Study Guide: A Small Helical Binder for a Ferritin-like Protein

The target is a ferritin-like protein from Malacoplasma, and the sequence used here may be only one domain of it. The binder is a 71-residue miniprotein that meets it with a short leading loop and two helices. Every structure and every binding outcome below is a computer estimate; nothing has been measured.

Target sequence: MWNKDEKIVELLNTHYNLELAAANMYIHYSSVANKLGYTYTSEFLKGMADDKIEAHLSRIYDYFTDLDLEIKVNQNSIPRSYDSKTVHDIFKEMLNYELYLRKHIHHIADYALSIKDYETFEFIQWFIRDAIKDVGDIDDVLTYVDTPNSSMLTIETSIRRKTKEYNKQ

Starting binder: SLRSYASPDVTDEEYNAFLDREFDKLEAALDEAKEVLRNAPPGSEEAIARAQRIMQAVVEQVHRDAPRDLN

Predicted complex (target, then binder):
Amino acid sequence: MWNKDEKIVELLNTHYNLELAAANMYIHYSSVANKLGYTYTSEFLKGMADDKIEAHLSRIYDYFTDLDLEIKVNQNSIPRSYDSKTVHDIFKEMLNYELYLRKHIHHIADYALSIKDYETFEFIQWFIRDAIKDVGDIDDVLTYVDTPNSSMLTIETSIRRKTKEYNKQ
Amino acid sequence: SLRSYASPDVTDEEYNAFLDREFDKLEAALDEAKEVLRNAPPGSEEAIARAQRIMQAVVEQVHRDAPRDLN
């Protein structure tokens, strides 16, 4: 019944794996923050990982299964390193990765539109809007973290309400 | 954990109330810093410096407000 363009399927499956990698990375970062004593930061990072699974991966899964397509996990789902050991390095790496995800989302939207795949173009709009919030939240945290003389007190205080808001979604 | 540095004499209610008050200050400062940058040309060194001073001032204020055990 459905005859989806092969490149669209490939791009969406790649994005599934990139979002899964984000979930895996954020679980790791959550455990690092916890070891450092940054309890609210750890909860925020776990909440972001959970959101990747519950909101991002589930949407691609539903779209694929509605179209009788298979999800294929591959090497793109594996985190590239476990080297970030400070809250600053964690959020800097997260920002870079979320910007990479946004670029890939925009590429899917552009390609879908170019071949008049309006269903995929509509589908990807949720991801475009969500990327605005995700990048903004990480950028806000980095502003606090990058402020001279920042400390566990100021960083944890700044994240505490974001943790509660994110988990509520 | 940050809570573990606070004196046993500080109740959880007092601790959380302190964090809520200080967060309001941190959020207000971030909003002001963003507005400074929004109202300036992209890459303006003057606006960047002003935004940084706003954030540094609030960080210093939070440390002044904190019970000694948390500093």
């Amino acid at each position: 019944m459905w005859n989806k363009d092969e490149k669209i399927v490939e791009l969406l499956n790649t994005h599934y794996n990139l979002e899964l990698a984000a979930a895996n990375m954020y679980i790791h970062y959550s455990s690092v923050a916890n070891k450092l004593g940054y309890t609210y930061t750890s909860e925020f990072l776990k909440g972001m990982a959970d959101d990747k699974i519950e909101a991002h991966l589930s949407r691609i899964y539903d779209y694929f299964t509605d179209l009788d397509l298979e999800i294929k996990v591959n090497q793109n789902s594996i985190p590239r390193s476990y080297d970030s050991k400070t809250v600053h390095d964690i959020f800097k790496e997260m920002l870079n990765y979320e910007l990479y995800l946004r670029k890939h989302i925009h590429h899917i939207a552009d390609y879908a539109l170019s071949i008049k795949d309006y269903e995929t173009f509509e589908f990807i709009q949720w991801f475009i809007r969500d990327a605005i919030k995700d990048v903004g939240d990480i950028d806000d945290v980095l502003t606090y973290v990058d402020t001279p003389n920042s400390s566990m007190l100021t960083i944890e205080t700044s994240i505490r309400r974001k943790t509660k808001e994110y988990n509520k979604q | 954990s940050l809570r573990s540095y606070a004196s046993p004499d500080v109740t959880d209610e007092e601790y959380n109330a302190f964090l809520d008050r200080e967060f309001d200050k941190l959020e207000a400062a971030l909003d002001e810093a963003k507005e400074v940058l929004r109202n300036a040309p992209p890459g303006s060194e003057e606006a960047i410096a002003r935004a940084q001073r706003i954030m540094q001032a609030v960080v210093e204020q939070v440390h002044r407000d904190a019970p000694r055990d948390l500093n």

The site on the target combines helix and loop. Its Met152 and Leu153 offer a greasy patch, Arg160 and Arg161 carry positive charge, Asp140 carries negative charge, and a loop runs from Thr147 to Ser151. In the starting model, the binder's Leu2 covers the greasy patch, Asp20 and Asp24 pair with the arginines, Lys34 pairs with Asp140, and Met55, Gln56 and Val59 lie along the loop. Each design below changes the best design so far, which at first is the starting binder.

Design 1. Problem: I only have budget for variants predicted to improve binding. Do the replacements Glu22 to Met, Glu27 to Gln and Gln56 to His, all in the binder's helices, qualify? Solution: They don't; predicted binding goes down, and the starting binder remains the best design so far. His56 still rests on the target's Pro148 and adds a hydrogen bond to Asn149. Met22 grazes Thr157 just as Glu22 did, but Gln27 no longer touches the target's Arg161. Leu2 also loses Met152, and Leu19 loses Thr157. Removing two negative charges near an arginine may cost more than the new hydrogen bond returns.

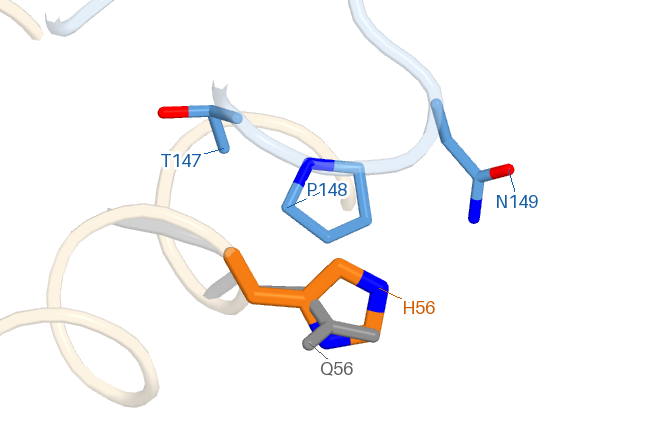
Close-up of Gln56 to His, with the old side chain in gray, the new one in orange and the target's Thr147, Pro148 and Asn149 in blue. The close-ups each come from a single predicted structure, whose polar contacts are dashed; the text follows the consensus of the predictions, so the two can differ.

Design 2. Problem: True or false: replacing Asp24 with Met, Lys34 with Gly and Gln56 with Met is predicted to make the binder a weaker binder of the target. Solution: True, it is predicted to become much weaker, so the starting binder is kept. Before the change, Asp24 forms a salt bridge with the target's Arg161, Lys34 forms one with Asp140, and Gln56 sits against Pro148. Afterwards the model cannot place the complex reliably, so no new contacts can be read. Neither Met nor Gly carries a charge, so the loss of both salt bridges is a likely contributor.

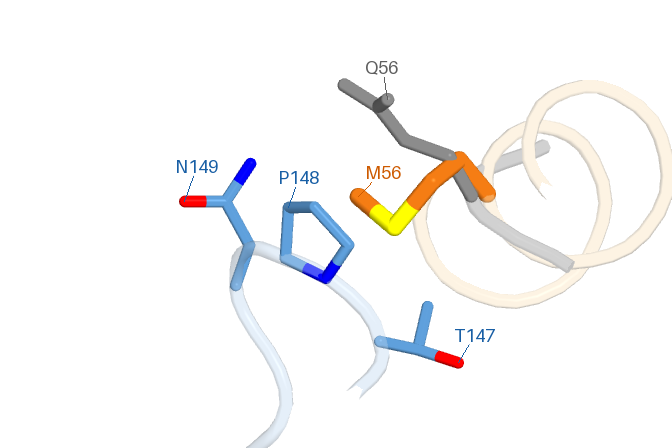
Close-up of Gln56 to Met, with the variant laid onto the earlier design's pose, beside the target's Thr147, Pro148 and Asn149.

Design 3. Problem: After the replacements Glu35 to Arg, Glu46 to Ala and Gln56 to Val, how well is this binder expected to bind? Solution: Probably better than before, and all three replacements are carried forward. Positions 35 and 46, one in each helix, have no steady contact with the target before or after. Val56 keeps the place of Gln56 against the target's Pro148. A compact, nonpolar side chain is reasonable company for a proline, but that contact already existed, so the contacts do not explain the gain.

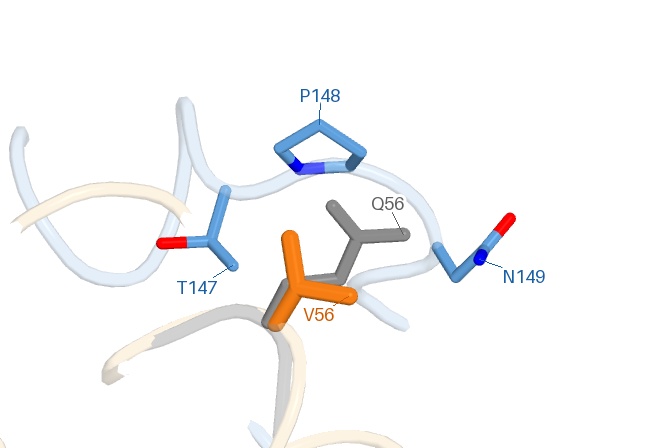
Close-up of Gln56 to Val beside the target's Thr147, Pro148 and Asn149.

Design 4. Problem: Is this binder predicted to be a worse binder after Leu2 to Ile, in the leading loop, and Phe23 to His, in the first helix, than the best design so far? Solution: No, it is predicted to bind better, and both replacements are kept. Ile2 holds the target's Met152 and Leu153 and adds Glu156. Phe23 only packed, on Thr157, Ser158 and Arg161; His23 still packs on the last two and hydrogen-bonds to the backbone of Thr157 and Ser158. Nearby, Ser1 pairs backbone to backbone with Gly37, Tyr5 reaches Leu153, and Glu27 forms a salt bridge with Arg161. A polar ring that can hydrogen-bond probably helps at position 23, though the two replacements are not separated.

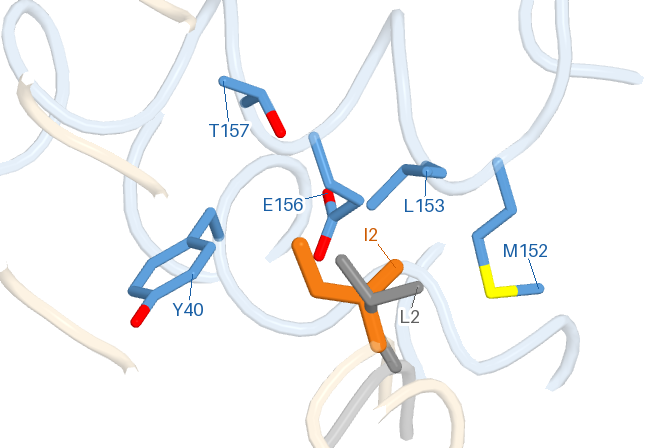
Close-up of Leu2 to Ile beside the target's Tyr40, Met152, Leu153, Glu156 and Thr157.

Design 5. Problem: I only have budget for variants predicted to improve binding. Do Tyr15 to Met, in the first helix, and His63 to Thr, in the second, qualify? Solution: They don't; predicted binding goes down, and the previous best stands. His63 hydrogen-bonds to the target's Ser151 and packs on Thr154, whereas Thr63 only grazes Ser151. Met15 gives up a faint touch on Tyr40. Val62 loses Thr154 and Glu27 loses its salt bridge with Arg161, while Phe18 gains Leu153 and Leu26 gains Thr154. Val59 trades Asn149 for Ser150. Thr is smaller than His, so it probably cannot fill the same space.

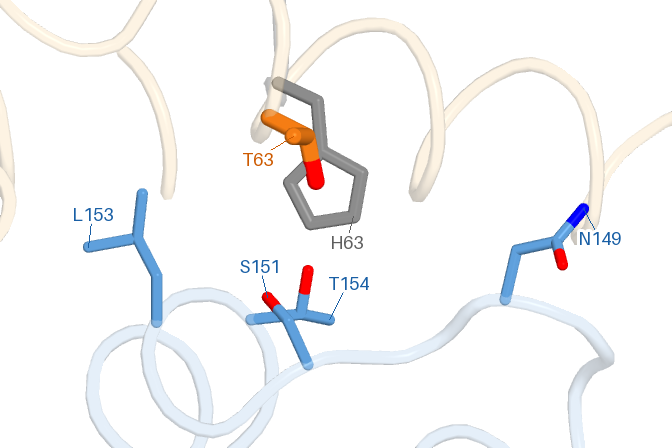
Close-up of His63 to Thr beside the target's Asn149, Ser151, Leu153 and Thr154.

Design 6. Problem: True or false: the replacements Ile2 to Phe, Gln52 to Tyr and Val56 to Ala are predicted to make the binder a weaker binder. Solution: True, it is predicted to become much weaker, and none of the three is kept. Phe2 holds the target's Met152 and Leu153 but loses Glu156. Tyr52 still lies on Pro148, as Gln52 did, while Ala56 lets go of that proline and merely brushes Thr147. Tyr5 loses Leu153 as Phe18 gains it. Ala is probably too small to replace Val at position 56, although the trio cannot be untangled.

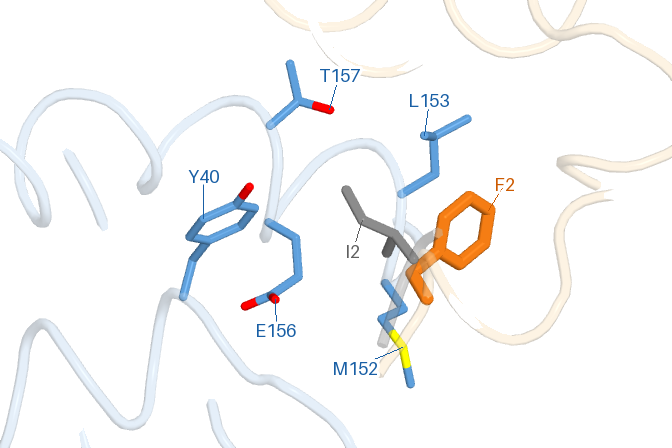
Close-up of Ile2 to Phe beside the target's Tyr40, Met152, Leu153, Glu156 and Thr157.

Design 7. Problem: After Tyr15 to Phe, in the first helix, and Pro67 to Arg, near the end of the second, how well is this binder expected to bind? Solution: Probably better than before, and both replacements are carried forward. Tyr15 only grazed the target's Tyr40, and Phe15 has no steady contact. Position 67 touches nothing on the target in either version. Elsewhere, Glu60 gains a hydrogen bond to Asn149 while Asn16 loses one to Arg160. That is roughly an even trade, so the contacts leave the improvement unexplained.

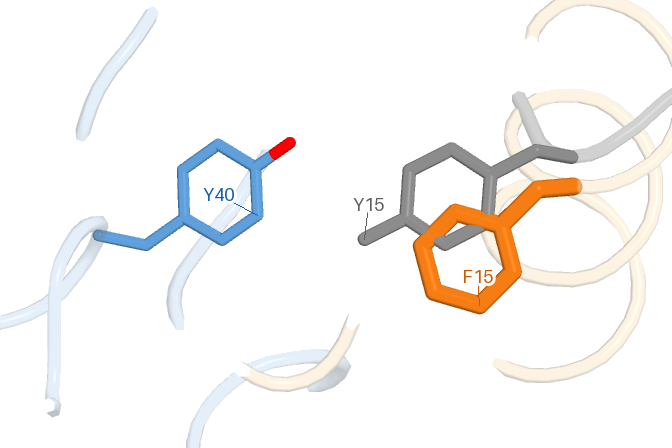
Close-up of Tyr15 to Phe beside the target's Tyr40.

Design 8. Problem: Is this binder predicted to be a worse binder after Ile2 to Ser and Val62 to His than the best design so far? Solution: Yes, it is predicted to bind worse, so Ile2 and Val62 stay. Ile2 packs on the target's Tyr40, Met152, Leu153 and Glu156; Ser2 keeps only the last two. His62 holds Leu153 and Thr154 and adds Thr157, and the neighbouring His63 gains a hydrogen bond to Thr154. Against that, Gln52 loses Pro148, and both Val59 and Glu60 lose Asn149. A small polar Ser is probably a poor match for the greasy patch.

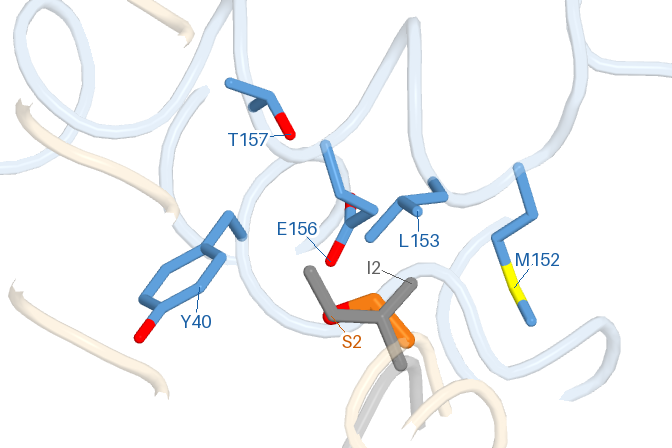
Close-up of Ile2 to Ser beside the target's Tyr40, Met152, Leu153, Glu156 and Thr157.

Design 9. Problem: I only have budget for variants predicted to improve binding. Do Leu19 to Met and Asp24 to Tyr, both in the first helix, qualify? Solution: They don't; predicted binding drops sharply, and the best design so far is unchanged. Leu19 packs on the target's Thr157 and Arg160, but Met19 is modelled against Tyr118 instead, with a hydrogen bond from its backbone. Tyr24 has no steady contact where Asp24 had a salt bridge with Arg161. Ser1 loses Gly37, Ile2 loses Leu153, and Asp20 loses its backbone hydrogen bond to Arg161. Tyr brings no negative charge for the arginine, which probably contributes.

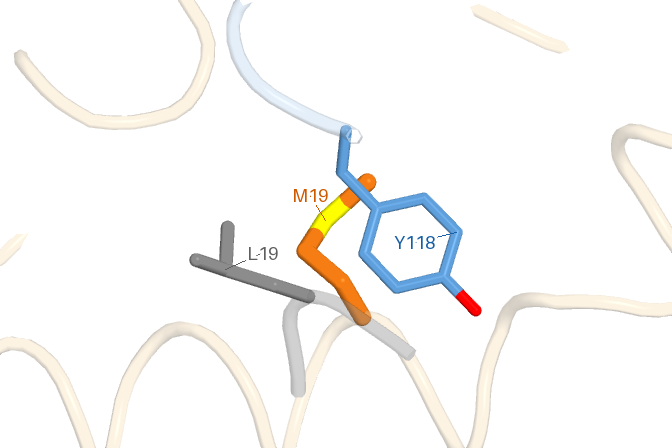
Close-up of Leu19 to Met, with the old binder laid onto the new pose, beside the target's Tyr118.

Design 10. Problem: True or false: replacing Ile2 with Phe and Ala66, late in the second helix, with Phe is predicted to make the binder a weaker binder. Solution: True, it is predicted to become weaker, and neither replacement is kept. Phe2 retains all four of Ile2's target contacts, and Phe66 packs on Leu153, which Ala66 only brushed. Val56 gains a backbone hydrogen bond to Asn149 and Val59 gains Thr154. However, Ser1 loses Gly37, Glu60 loses Asn149, and Tyr5 swaps Leu153 for Met152. The two bulkier side chains may disturb their neighbours, but the contacts alone do not settle it.

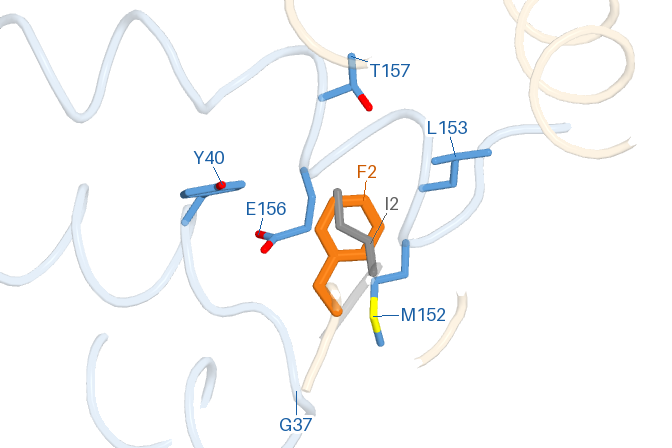
Close-up of Ile2 to Phe beside the target's Gly37, Tyr40, Met152, Leu153, Glu156 and Thr157.

Design 11. Problem: After Leu19 to Phe and Val62 to Phe, one in each helix, how well is this binder expected to bind? Solution: Probably much less well than before, so Leu19 and Val62 remain. Phe19 keeps the target's Thr157 and Arg160 and adds Leu153; Phe62 keeps Leu153 and Thr154 and adds Thr157. Asn16 also gains a hydrogen bond to Arg160. Meanwhile Gln52 loses Pro148, Glu60 loses Asn149, and His63 trades its hydrogen bond to Ser151 for one to the backbone of Asn149. More contact at the edited positions does not bring a better prediction, and the losses explain the size of the drop only in part.

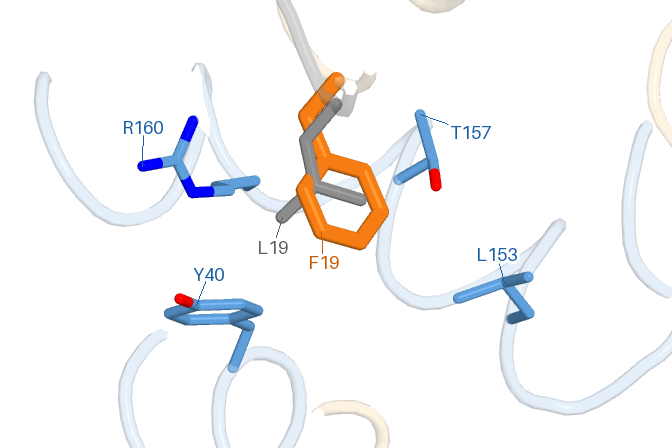
Close-up of Leu19 to Phe beside the target's Tyr40, Leu153, Thr157 and Arg160.

Design 12. Problem: Is this binder predicted to be a worse binder after Asp24 to Gln, Gln52 to Val and Val56 to Leu than the best design so far? Solution: Yes, it is predicted to bind far worse, and the best design so far is retained. There, Asp24 forms a salt bridge with the target's Arg161, while Gln52 and Val56 both pack on Pro148. With the replacements, the model gives no dependable arrangement, so the fate of each contact is unknown. Gln is polar but uncharged, so losing the salt bridge is a plausible part of the cause.

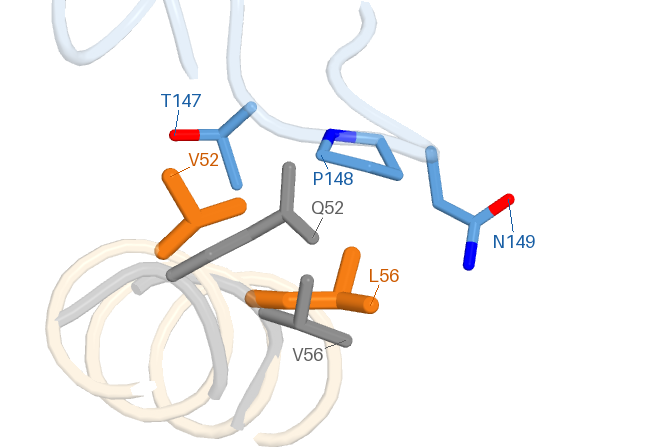
Close-up of Val56 to Leu and Gln52 to Val, with the variant laid onto the earlier design's pose, beside the target's Thr147, Pro148 and Asn149.

Design 13. Problem: I only have budget for variants predicted to improve binding. Do Ile2 to His, Glu22 to Gln and Ala66 to Arg qualify? Solution: They don't; predicted binding falls steeply, and all three are dropped. His2 keeps the target's Tyr40 but loses Met152, Leu153 and Glu156. Gln22 grazes Thr157 as Glu22 did, and Arg66 packs on Leu153. Ser1 loses Gly37, Leu19 loses Thr157, and His63 moves its hydrogen bond from Ser151 to the backbone of Asn149. A polar His is probably less at home on the greasy patch than Ile, though the other two replacements may matter too.

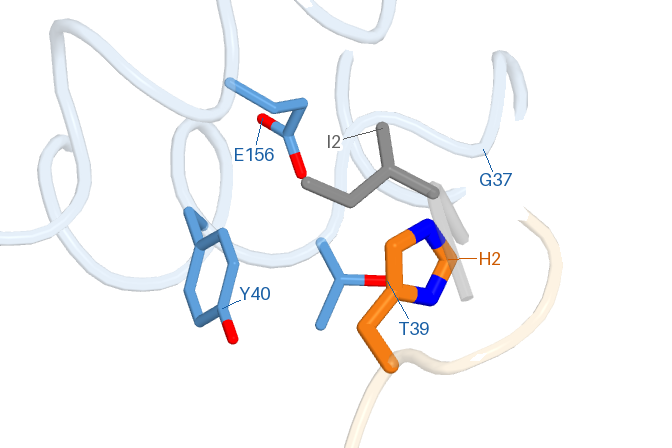
Close-up of Ile2 to His, with the old binder laid onto the new pose, beside the target's Gly37, Thr39, Tyr40 and Glu156.

Design 14. Problem: True or false: Glu22 to Tyr, in the first helix, and Met55 to Val, in the second, are predicted to make the binder a weaker binder. Solution: True, it is predicted to become much weaker, so both original residues stay. Met55 packs on the target's Thr143, Tyr144 and Thr147, whereas Glu22 only grazes Thr157. The model finds no reliable placement for the new pair. Val is smaller than Met and may not cover all three residues, but this cannot be checked, nor separated from the change at 22.

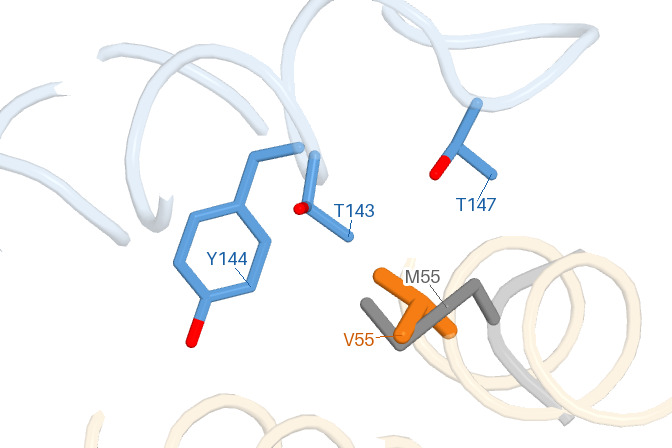
Close-up of Met55 to Val, with the variant laid onto the earlier design's pose, beside the target's Thr143, Tyr144 and Thr147.

Design 15. Problem: After Tyr5 to Lys, in the leading loop, and Ala66 to Leu, how well is this binder expected to bind? Solution: Probably less well than before, and neither replacement is kept. Tyr5 packs on the target's Leu153, but Lys5 has no steady contact. Leu66 does pack on Leu153, Val56 gains a backbone hydrogen bond to Asn149, and Val59 gains Thr154, while Glu60 loses Asn149. A charged Lys has little to offer a greasy leucine, which probably counts against it.

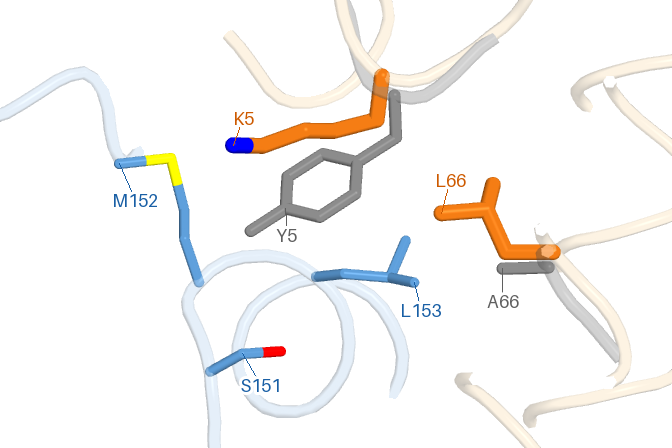
Close-up of Tyr5 to Lys and Ala66 to Leu beside the target's Ser151, Met152 and Leu153.

Design 16. Problem: Is this binder predicted to be a worse binder after Glu27 to Arg and Leu30 to Phe, both in the first helix, than the best design so far? Solution: Yes, it is predicted to bind far worse, and the best design so far stands. Phe30 keeps Leu30's contacts with the target's Asp140, Thr143 and Tyr144. Arg27 still grazes Tyr144 but no longer touches Arg161. Lys34 loses its salt bridge with Asp140, Leu26 loses its backbone hydrogen bond to Tyr144, and His23 packs on Thr157 instead of hydrogen-bonding to its backbone. Placing a positive charge near the target's arginine is probably unfavorable.

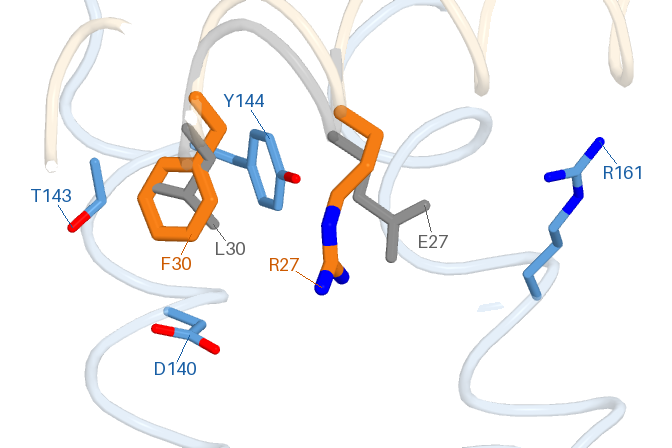
Close-up of Leu30 to Phe and Glu27 to Arg beside the target's Asp140, Thr143, Tyr144 and Arg161.

The overall best is therefore Design 7, which also carries the replacements from Designs 3 and 4. It is predicted to bind far better than the starting binder, through an interface modelled with confidence.

Final binder: SIRSYASPDVTDEEFNAFLDREHDKLEAALDEAKRVLRNAPPGSEAAIARAQRIMVAVVEQVHRDARRDLN

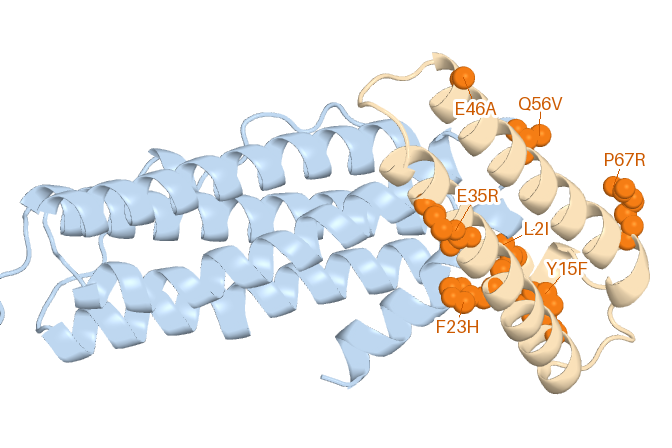
The whole final complex, with the target in pale blue, the binder in pale orange and the side chains that differ from the start as orange spheres.

What does this target want from a binder? The predictions favor a nonpolar, branched Ile at position 2, against the target's Met152 and Leu153. Ser, His and Phe there all accompany weaker predictions, though always alongside other changes. Tyr5 supports the same patch. Along the first helix, they favor Leu19 and a negative charge at 24 to meet Arg161; Met, Tyr and Gln at 24 each appear in a sharply worse design. His23 suits the Thr157 backbone, Glu27 is best left acidic, and Leu30 and Lys34 serve the area around Asp140.

On the second helix, the predictions favor Met55, a mid-sized Val at 56 beside Pro148, and Val62 and His63 near Leu153 and Thr154. Ala, Leu, Met and His at 56 all sit in weaker designs. The advice is to avoid stripping charge from the salt bridges, putting polar groups on the greasy patch, or adding bulk simply to gain contacts: larger side chains at 19, 62 and 66 add contacts without better predictions. Because replacements always came in groups, each of these lessons is a lead to test singly, not a settled rule.